Mutations of a minibinder against a Roadblock/LAMTOR2 domain protein

The target was a Roadblock/LAMTOR2 domain-containing protein from Candidatus Thiomargarita nelsonii.

Target sequence: MASRIEKLNSILRDLQLDVSDIEAGALVSEDGLLLASALPPNVDPDNIGGVVALLIQLADRAVTELQQGNLERLIIQSENGYSLVSKAPKNTFIVVLARKGSTLGMLLMKIDGAVAQISKIM

Starting binder sequence: MSRRGRGGADAEVLALARRIARFLLRMYPGSGADIYERAARRYQRLLRLLFDDSEPGSPDREEFEAQRRALRIAVRIARAERARRRR

Here is the predicted structure of the unmutated complex.
């Protein structure tokens, strides 16, 4: 049947279909290598992985130096939408790019649901 | 690499390897080449955690082997390109 990588891709695609404001999703390693993705054809996967890895490195250092514990997620709100990075199993991260329309709380709830599904596979 | 001239599966592995190599070069431009191997080892550890229990010949085993091959090729490509850029 389908590999776990294919199943992970399906979880990201289902998230994107469930929430129309979600434009792209990816599951990346802590170094930024893509394990799974649901990206539109015009999105360069290397850009997403690389940017996320740099953000995680800096945020992880920041929470450690500021004695805030362990990094759980990053929330970037910009003029045109959200870039959301949440911790997933096995030291991976789910990355979601969303346009404005849905509330941040709703987006985070849906991402948490996707992470739960990912956890069943990983 | 003797398998480079085989059908579409080898071409797909090579395409993935080239993408990973570009990524490694972009992420670690000033680093020693050993960083490529370390990043690849961490990713291979993740792959083992996902696929270590897979059956021989299963889709999971095939994916794991393809990814492992791509990583090995990618490190070689990145190291060669780094050496070329240092000239």
């Amino acid at each position: 049947m389908a590999s776990r990588i294919e199943k992970l891709n399906s979880i990201l695609r289902d998230l994107q279909l469930d929430v129309s404001d979600i434009e792209a999703g990816a599951l990346v390693s802590e170094d930024g290598l893509l394990l799974a993705s649901a990206l539109p054809p015009n999105v360069d996967p290397d850009n997403i992985g690389g940017v996320v890895a740099l953000l995680i490195q800096l945020a992880d250092r920041a929470v450690t130096e500021l004695q805030q514990g362990n990094l759980e997620r990053l929330i970037i709100q910009s003029e045109n939408g959200y870039s959301l990075v949440s911790k997933a199993p096995k030291n991976t991260f789910i990355v979601v790019l969303a346009r404005k329309g849905s509330t941040l709380g709703m987006l985070l709830m849906k991402i948490d649901g996707a992470v739960a599904q990912i956890s069943k596979i990983m | 690499m003797s398998r480079r001239g085989r059908g579409g599966a080898d071409a797909e592995v090579l395409a993935l390897a080239r993408r990973i190599a570009r990524f490694l070069l972009r992420m670690y431009p000033g680093s020693g080449a050993d960083i490529y191997e370390r990043a690849a080892r961490r990713y291979q550890r993740l792959l083992r955690l996902l696929f270590d229990d897979s059956e021989p010949g299963s889709p999971d085993r095939e994916e794991f082997e393809a990814q492992r091959r791509a990583l090995r090729i990618a490190v070689r490509i990145a190291r060669a390109e780094r050496a070329r850029r240092r000239r």

All structures were predicted, and every verdict on binding was computed from them rather than measured.

The first mutant changed leucine 49 to histidine, which for this binder was predicted to be binding-neutral. Leu49, in the binder's second helix, had rested against the target's Lys90. The mutant could not be placed reliably on the target, so there were no new contacts to explain the tie. The starting design remained the incumbent.

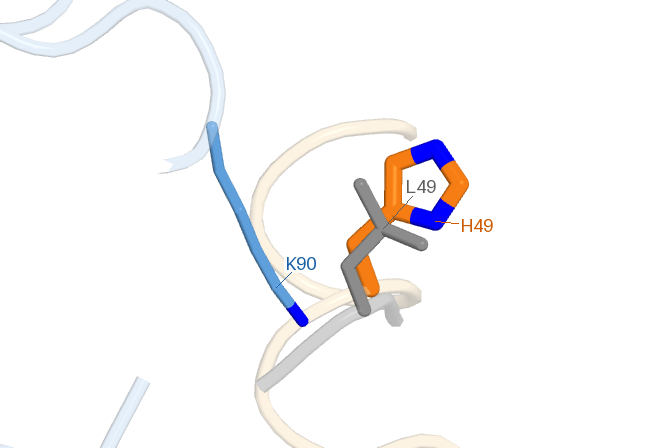
Leucine 49 to histidine near the target's Lys90, with the old side chain in gray, the new one in orange and target residues in blue. Throughout, dashed lines are the polar contacts of just the one model drawn; the description keeps to bonds found in a majority of the models.

For predicted binding to the target, arginine 22 to methionine was inconsequential. Arg22, in the binder's first helix, had formed salt bridges with the target's Asp44 and Asp46. Uncharged methionine made no lasting contact, while the binder's Ala39 came up against the target's Asp31. The salt bridges seemed dispensable, as such pairs can be when water competes for them. The incumbent stayed.

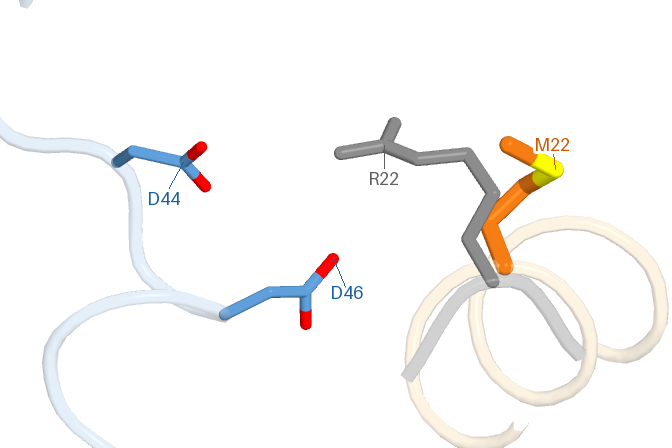
Arginine 22 to methionine, with the target's Asp44 and Asp46.

Changing phenylalanine 23 to leucine gave a large predicted improvement. In the first helix, the phenylalanine ring had lain against the target's Asp31, Gly32, Leu33 and Gly50, whereas leucine kept only Gly32 and Leu33. The binder's Ala39, Arg42 and Leu46 gained contacts with the target's Asp31, Glu30 and Leu35, respectively, although hydrogen bonds from the binder's Leu50 and Asp60 to the target's Arg4 were lost. Glycines leave the target's backbone close to the surface, and a smaller hydrophobic side chain may have let the helices settle better there. This mutant became the incumbent.

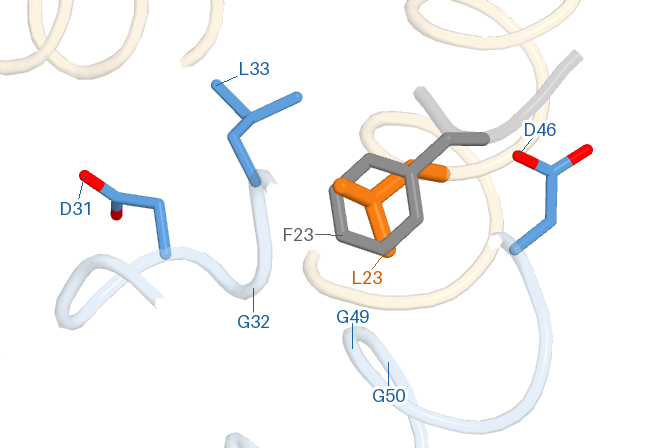
Phenylalanine 23 to leucine, with the target's Asp31, Gly32, Leu33 and Gly50.

Applied to the incumbent, leucine 23 to tyrosine strongly disfavored binding in the prediction. Leucine had fitted against the target's Gly32 and Leu33, and with tyrosine no dependable complex emerged. Since phenylalanine had also fared worse than leucine, the site probably had little room for a ring, and tyrosine added a hydroxyl that would be costly to bury. Leu23 was kept.

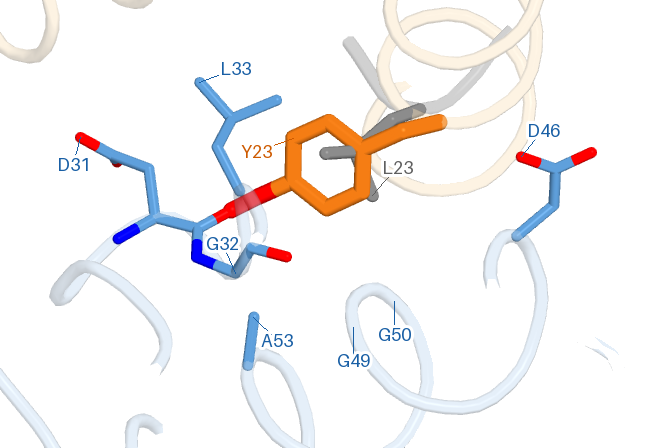
Leucine 23 to tyrosine, with the target's Gly32, Leu33 and Gly50.

With arginine 26 to threonine, methionine 27 to leucine, tyrosine 28 to lysine and leucine 50 to phenylalanine in place, the binder was predicted to underperform the incumbent. Around the end of the first helix, Arg26 and Tyr28 had hydrogen-bonded to the target's Asn47 and Asp31, and Met27 had spread over its Asp31, Gly50, Ala53 and Leu54. All three replacements merely grazed the target. In the second helix, Leu50 had met the target's Arg4, Ile5 and Leu8, while phenylalanine kept Leu8 and reached Leu35, Lys90, Thr92 and Met122. The loosened first helix plausibly outweighed this broader contact, but no mutation was isolated, and none was kept.

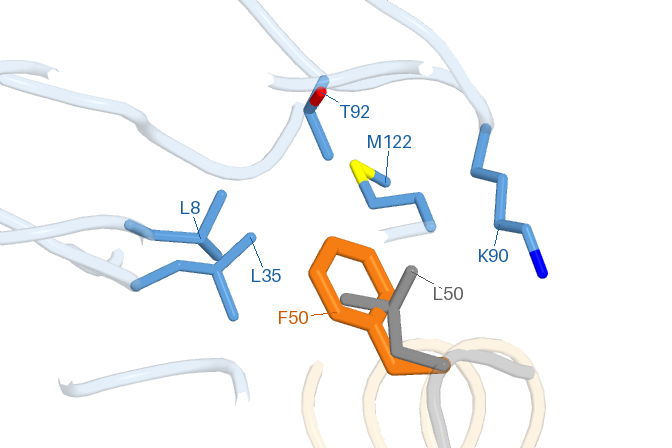
Leucine 50 to phenylalanine, with the old binder laid onto the new pose and the target's Leu8, Leu35, Lys90, Thr92 and Met122.

For this binder, combining arginine 26 to lysine, tyrosine 28 to proline, tyrosine 43 to aspartate and leucine 49 to tryptophan was predicted to hinder binding severely. The mutant's position on the target was uncertain. Besides the hydrogen bonds of Arg26 and Tyr28, the mutations put at risk Leu49's contacts with the target's Arg4 and Lys90. Tyr43, in the second helix, had covered the target's Leu33 and Leu35 and hydrogen-bonded to the Leu34 backbone. Aspartate would suit that greasy patch poorly, though the blame could not be divided. The incumbent stood.

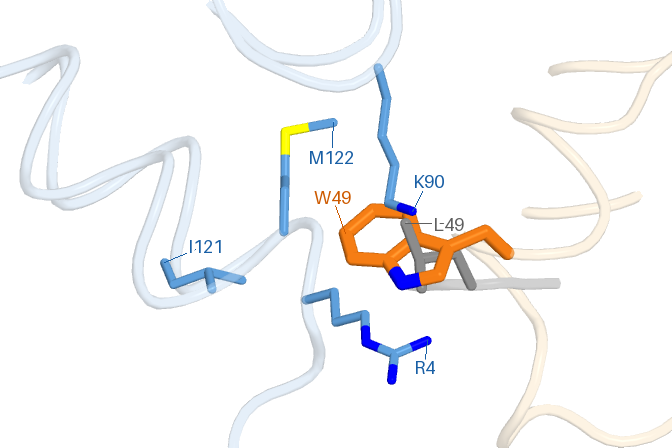
Leucine 49 to tryptophan, with the target's Arg4, Lys90, Ile121 and Met122.

For modelled binding, the set of methionine 27 to arginine, tyrosine 28 to leucine, alanine 39 to isoleucine and arginine 42 to leucine was very harmful. All four original residues had touched the target's Asp31, with Tyr28 hydrogen-bonding to it and Arg42 forming salt bridges to it and Glu30. The mutant yielded no trustworthy arrangement. Replacing those polar partners with leucines and adding bulk at position 39 may have left the acidic loop crowded and poorly compensated. The set was discarded.

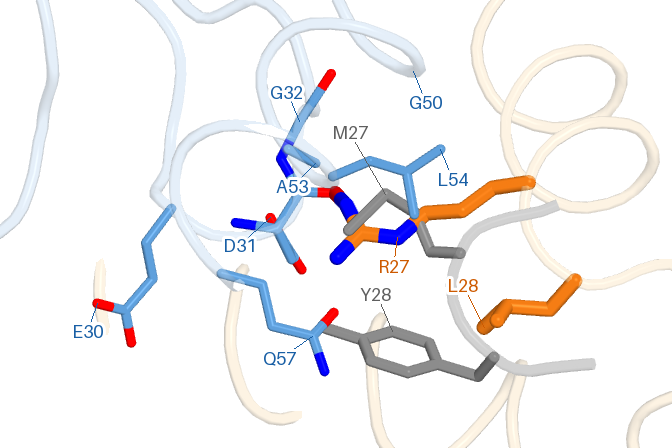
Methionine 27 to arginine and tyrosine 28 to leucine, with the target's Glu30, Asp31, Ala53, Leu54 and Gln57.

The pairing of arginine 19 to glutamate with leucine 49 to lysine was a large predicted setback. Arg19, in the first helix, had formed a salt bridge with the target's Asp46, and Leu49 had lain against the target's Lys90. The mutant could not be docked with confidence. Each mutation would bring like charges together, so repulsion at either site was a possible cause. Neither was carried forward.

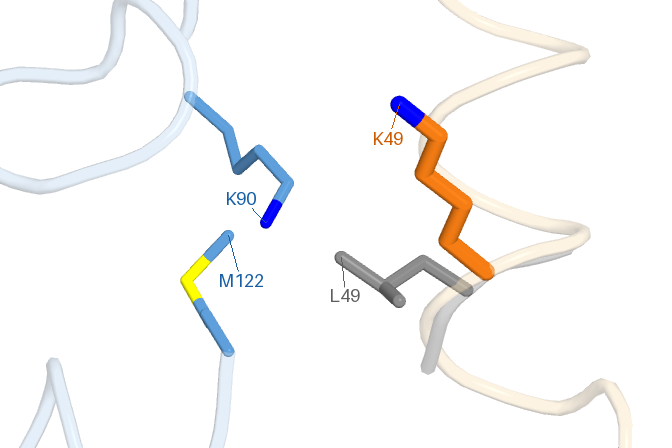
Leucine 49 to lysine, with the mutant laid onto the earlier design's pose and the target's Lys90 and Met122.

Applied to the incumbent, arginine 42 to proline was expected to disfavor binding heavily. Arg42 had paired with the target's Glu30 and Asp31, and the mutant had no well-defined bound structure. Proline removed the positive charge and, lacking a backbone amide hydrogen, could also have distorted the second helix. Arg42 stayed.

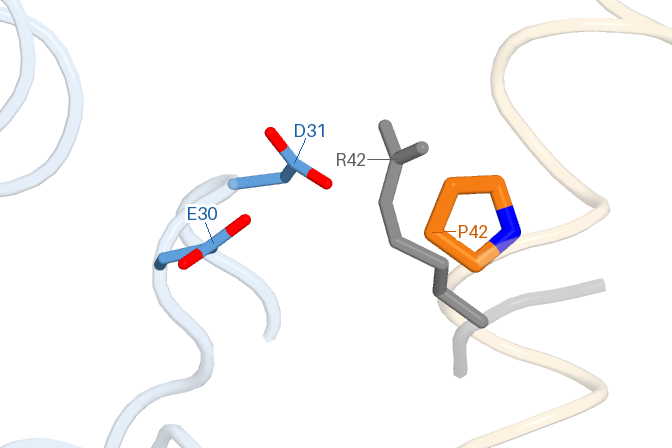
Arginine 42 to proline, with the target's Glu30 and Asp31.

With arginine 42 to asparagine and leucine 46 to tyrosine in place, the binder appeared in the model to fall far short of the incumbent. Asn42 still hydrogen-bonded to the target's Glu30 and Asp31, but could not form salt bridges. One helical turn along, Tyr46 kept leucine's contacts with the target's Ser29, Leu35 and Thr92 and added hydrogen bonds to the backbone of Lys90 and Asn91. Added contacts therefore did not guarantee a better prediction. Every mutant lacking Arg42 had fared badly, suggesting that its charge mattered, although the bulk of Tyr46 could have contributed. Both mutations were dropped.

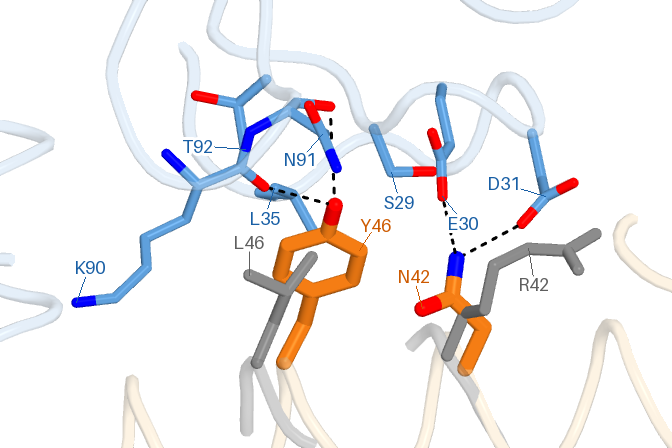
Leucine 46 to tyrosine and arginine 42 to asparagine, with the target's Ser29, Glu30, Asp31, Leu35, Lys90, Asn91 and Thr92.

For this binder, phenylalanine 51 to arginine was predicted to hinder binding. Near the end of the second helix, Phe51 had leaned on the target's Ile5. Arginine only brushed Ile5 and Arg4, and the binder's Asp52 lost its salt bridge to that target arginine. A hydrophobic side chain apparently suited this spot better than a positive charge. Phe51 was retained.

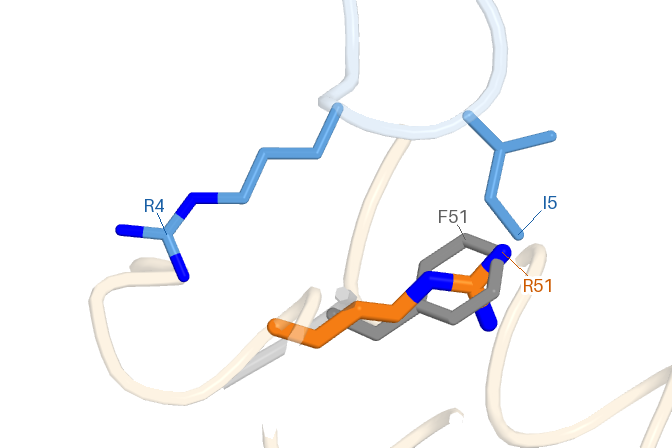
Phenylalanine 51 to arginine, with the target's Arg4 and Ile5.

For predicted binding to the target, leucine 49 to lysine on its own was harmful. Lysine still touched the target's Lys90 but lost the backbone hydrogen bond to Arg4, to which the binder's Leu50 and Asp60 now bonded instead. The binder's Leu50 also left the target's Leu8, and contacts with the acidic loop thinned. A positive charge beside Lys90 may have shifted the helix. The loss was milder than when arginine 19 to glutamate had accompanied it, which implicated that charge reversal as well. The incumbent was unchanged.

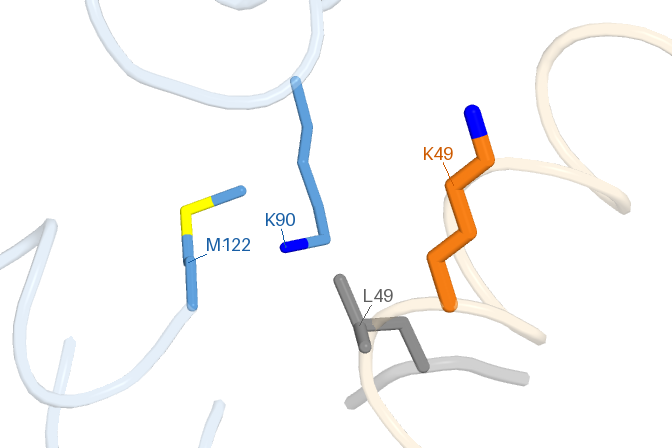
Leucine 49 to lysine, with the target's Lys90 and Met122.

Together, tyrosine 43 to valine, leucine 47 to histidine, leucine 49 to histidine and glutamine 67 to lysine gave a predicted improvement. Val43 kept the target's Leu33 but gave up Leu35 and the hydrogen bond to Leu34. His47 and, in the third helix, Lys67 lightly touched the target's Leu35 and Leu34, respectively, where their predecessors had made no lasting contact. His49 traded the target's Lys90 for Arg4, Met122 and a hydrogen bond to the Ile121 backbone. The binder's Leu50 also gained a backbone-to-backbone hydrogen bond with the target's Ile5. Histidine 49 alone had been neutral in the starting design, and no single mutation could be credited here. All four passed into the new incumbent.

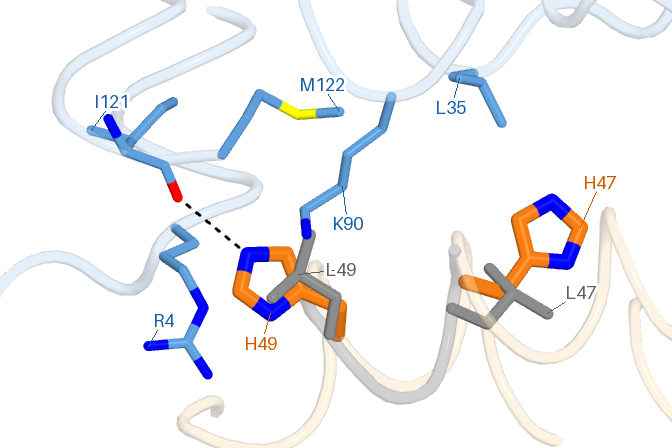
Leucine 49 to histidine and leucine 47 to histidine, with the target's Arg4, Leu35, Lys90, Ile121 and Met122.

Applied to this incumbent, leucine 50 to isoleucine with lysine 67 to alanine sharply disfavored computed binding. Ile50 kept leucine's contacts with the target's Ile5 and Leu8 and added Leu35, while Ala67 lost the light touch on the target's Leu34. These local changes hardly explained so large a drop. However, the binder's Asp52 and Asp53 both lost their salt bridges to the target's Arg4, perhaps because isoleucine, branched close to the backbone, disturbed the end of the helix. The two mutations were not separated, and neither was kept.

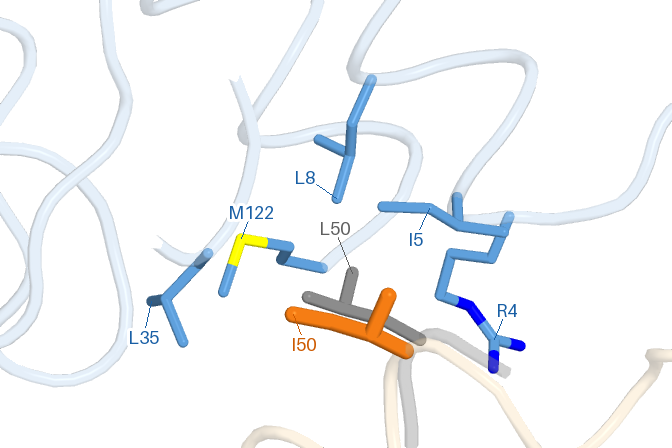
Leucine 50 to isoleucine, with the target's Arg4, Ile5, Leu8, Leu35 and Met122.

With valine 43 to tyrosine and histidine 49 to leucine in place, the binder was predicted to outbind the incumbent. Both mutations restored starting residues. Where valine had reached only the target's Leu33, Tyr43 covered Leu33, Leu34 and Leu35 and hydrogen-bonded to the Leu34 backbone. Leu49 gave up the bond to the target's Ile121, kept Met122 and returned to Lys90, while the binder's Leu50 gained the target's Leu35 and Met122. Fuller hydrophobic coverage was a likely reason. This mutant became the incumbent, and it suggested that the earlier gain had come from His47, Lys67 or both.

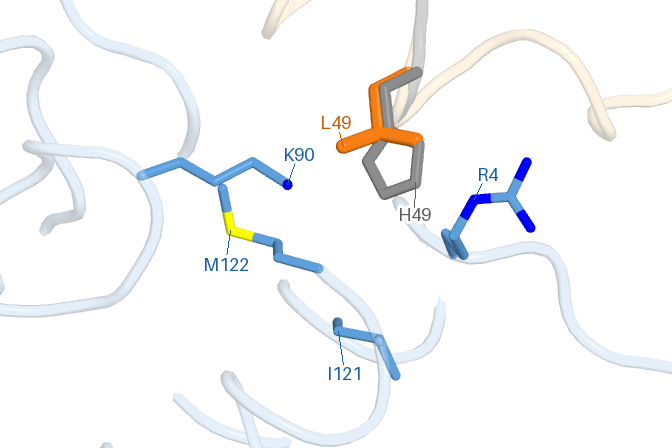
Histidine 49 to leucine, with the target's Arg4, Lys90, Ile121 and Met122.

For this binder, leucine 23 to proline was predicted to hinder binding greatly. Leu23 had nestled against the target's Gly32, Leu33 and Gly50, and the mutant gave no credible bound structure. Although smaller than the rings tried here before, proline probably bent the first helix and left the site underfilled. Leu23 stayed.

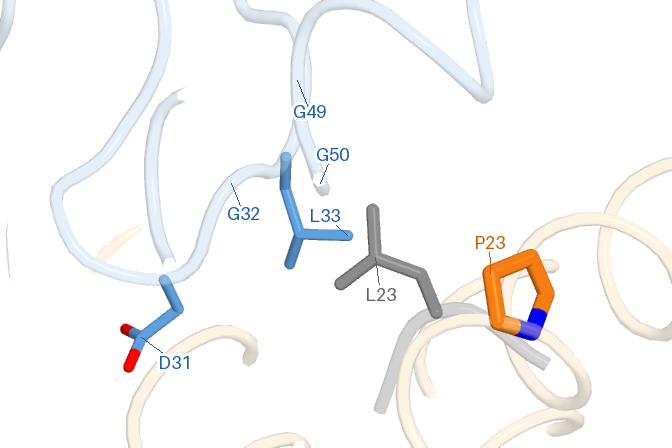
Leucine 23 to proline, with the mutant laid onto the earlier design's pose and the target's Gly32, Leu33 and Gly50.

The best design overall carried phenylalanine 23 to leucine, leucine 47 to histidine and glutamine 67 to lysine. It was predicted to bind far better than the starting design, with a confidently modelled interface in which Lys67 hydrogen-bonded to the backbone of the target's Leu34.

Final binder sequence: MSRRGRGGADAEVLALARRIARLLLRMYPGSGADIYERAARRYQRLHRLLFDDSEPGSPDREEFEAKRRALRIAVRIARAERARRRR

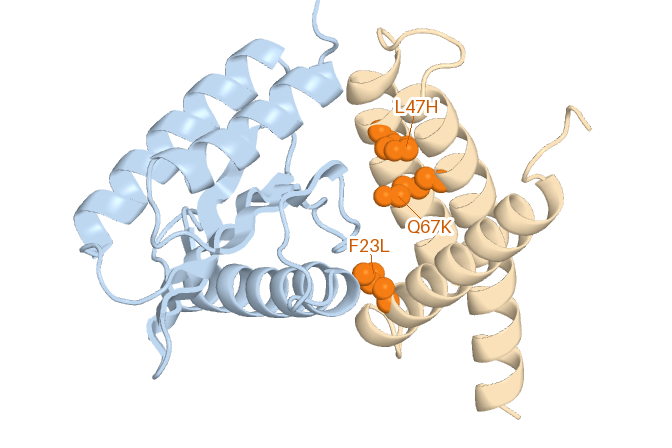
The whole final complex, with the target in pale blue, the binder in pale orange and side chains that differ from the start as orange spheres.

The predictions favored a hydrophobic center flanked by matched charges. The clearest preference was at binder position 23, for leucine over an aromatic ring against the target's Gly32, Leu33 and Gly50. Along the second helix, they favored Tyr43 over the target's Leu33 to Leu35, leucines at 46, 49 and 50 across its Leu8, Leu35, Lys90, Thr92 and Met122, and hydrophobic Phe51 against its Ile5. His47 and Lys67 were supported only as a pair.

Around that center, the favored designs offered Arg42 to the target's acidic Glu30 and Asp31 loop, Arg19 to its Asp46, and Asp52 and Asp53 to its Arg4. They also kept Met27 against the target's Ala53 and Leu54, and Arg26 and Tyr28 as hydrogen-bonding partners, though these were only tested in groups. Arg22 appeared dispensable. The predictions argued against prolines within the contacting helices, positive charges at binder positions 49 and 51, a negative charge at 19, and judging a mutation by its added contacts alone.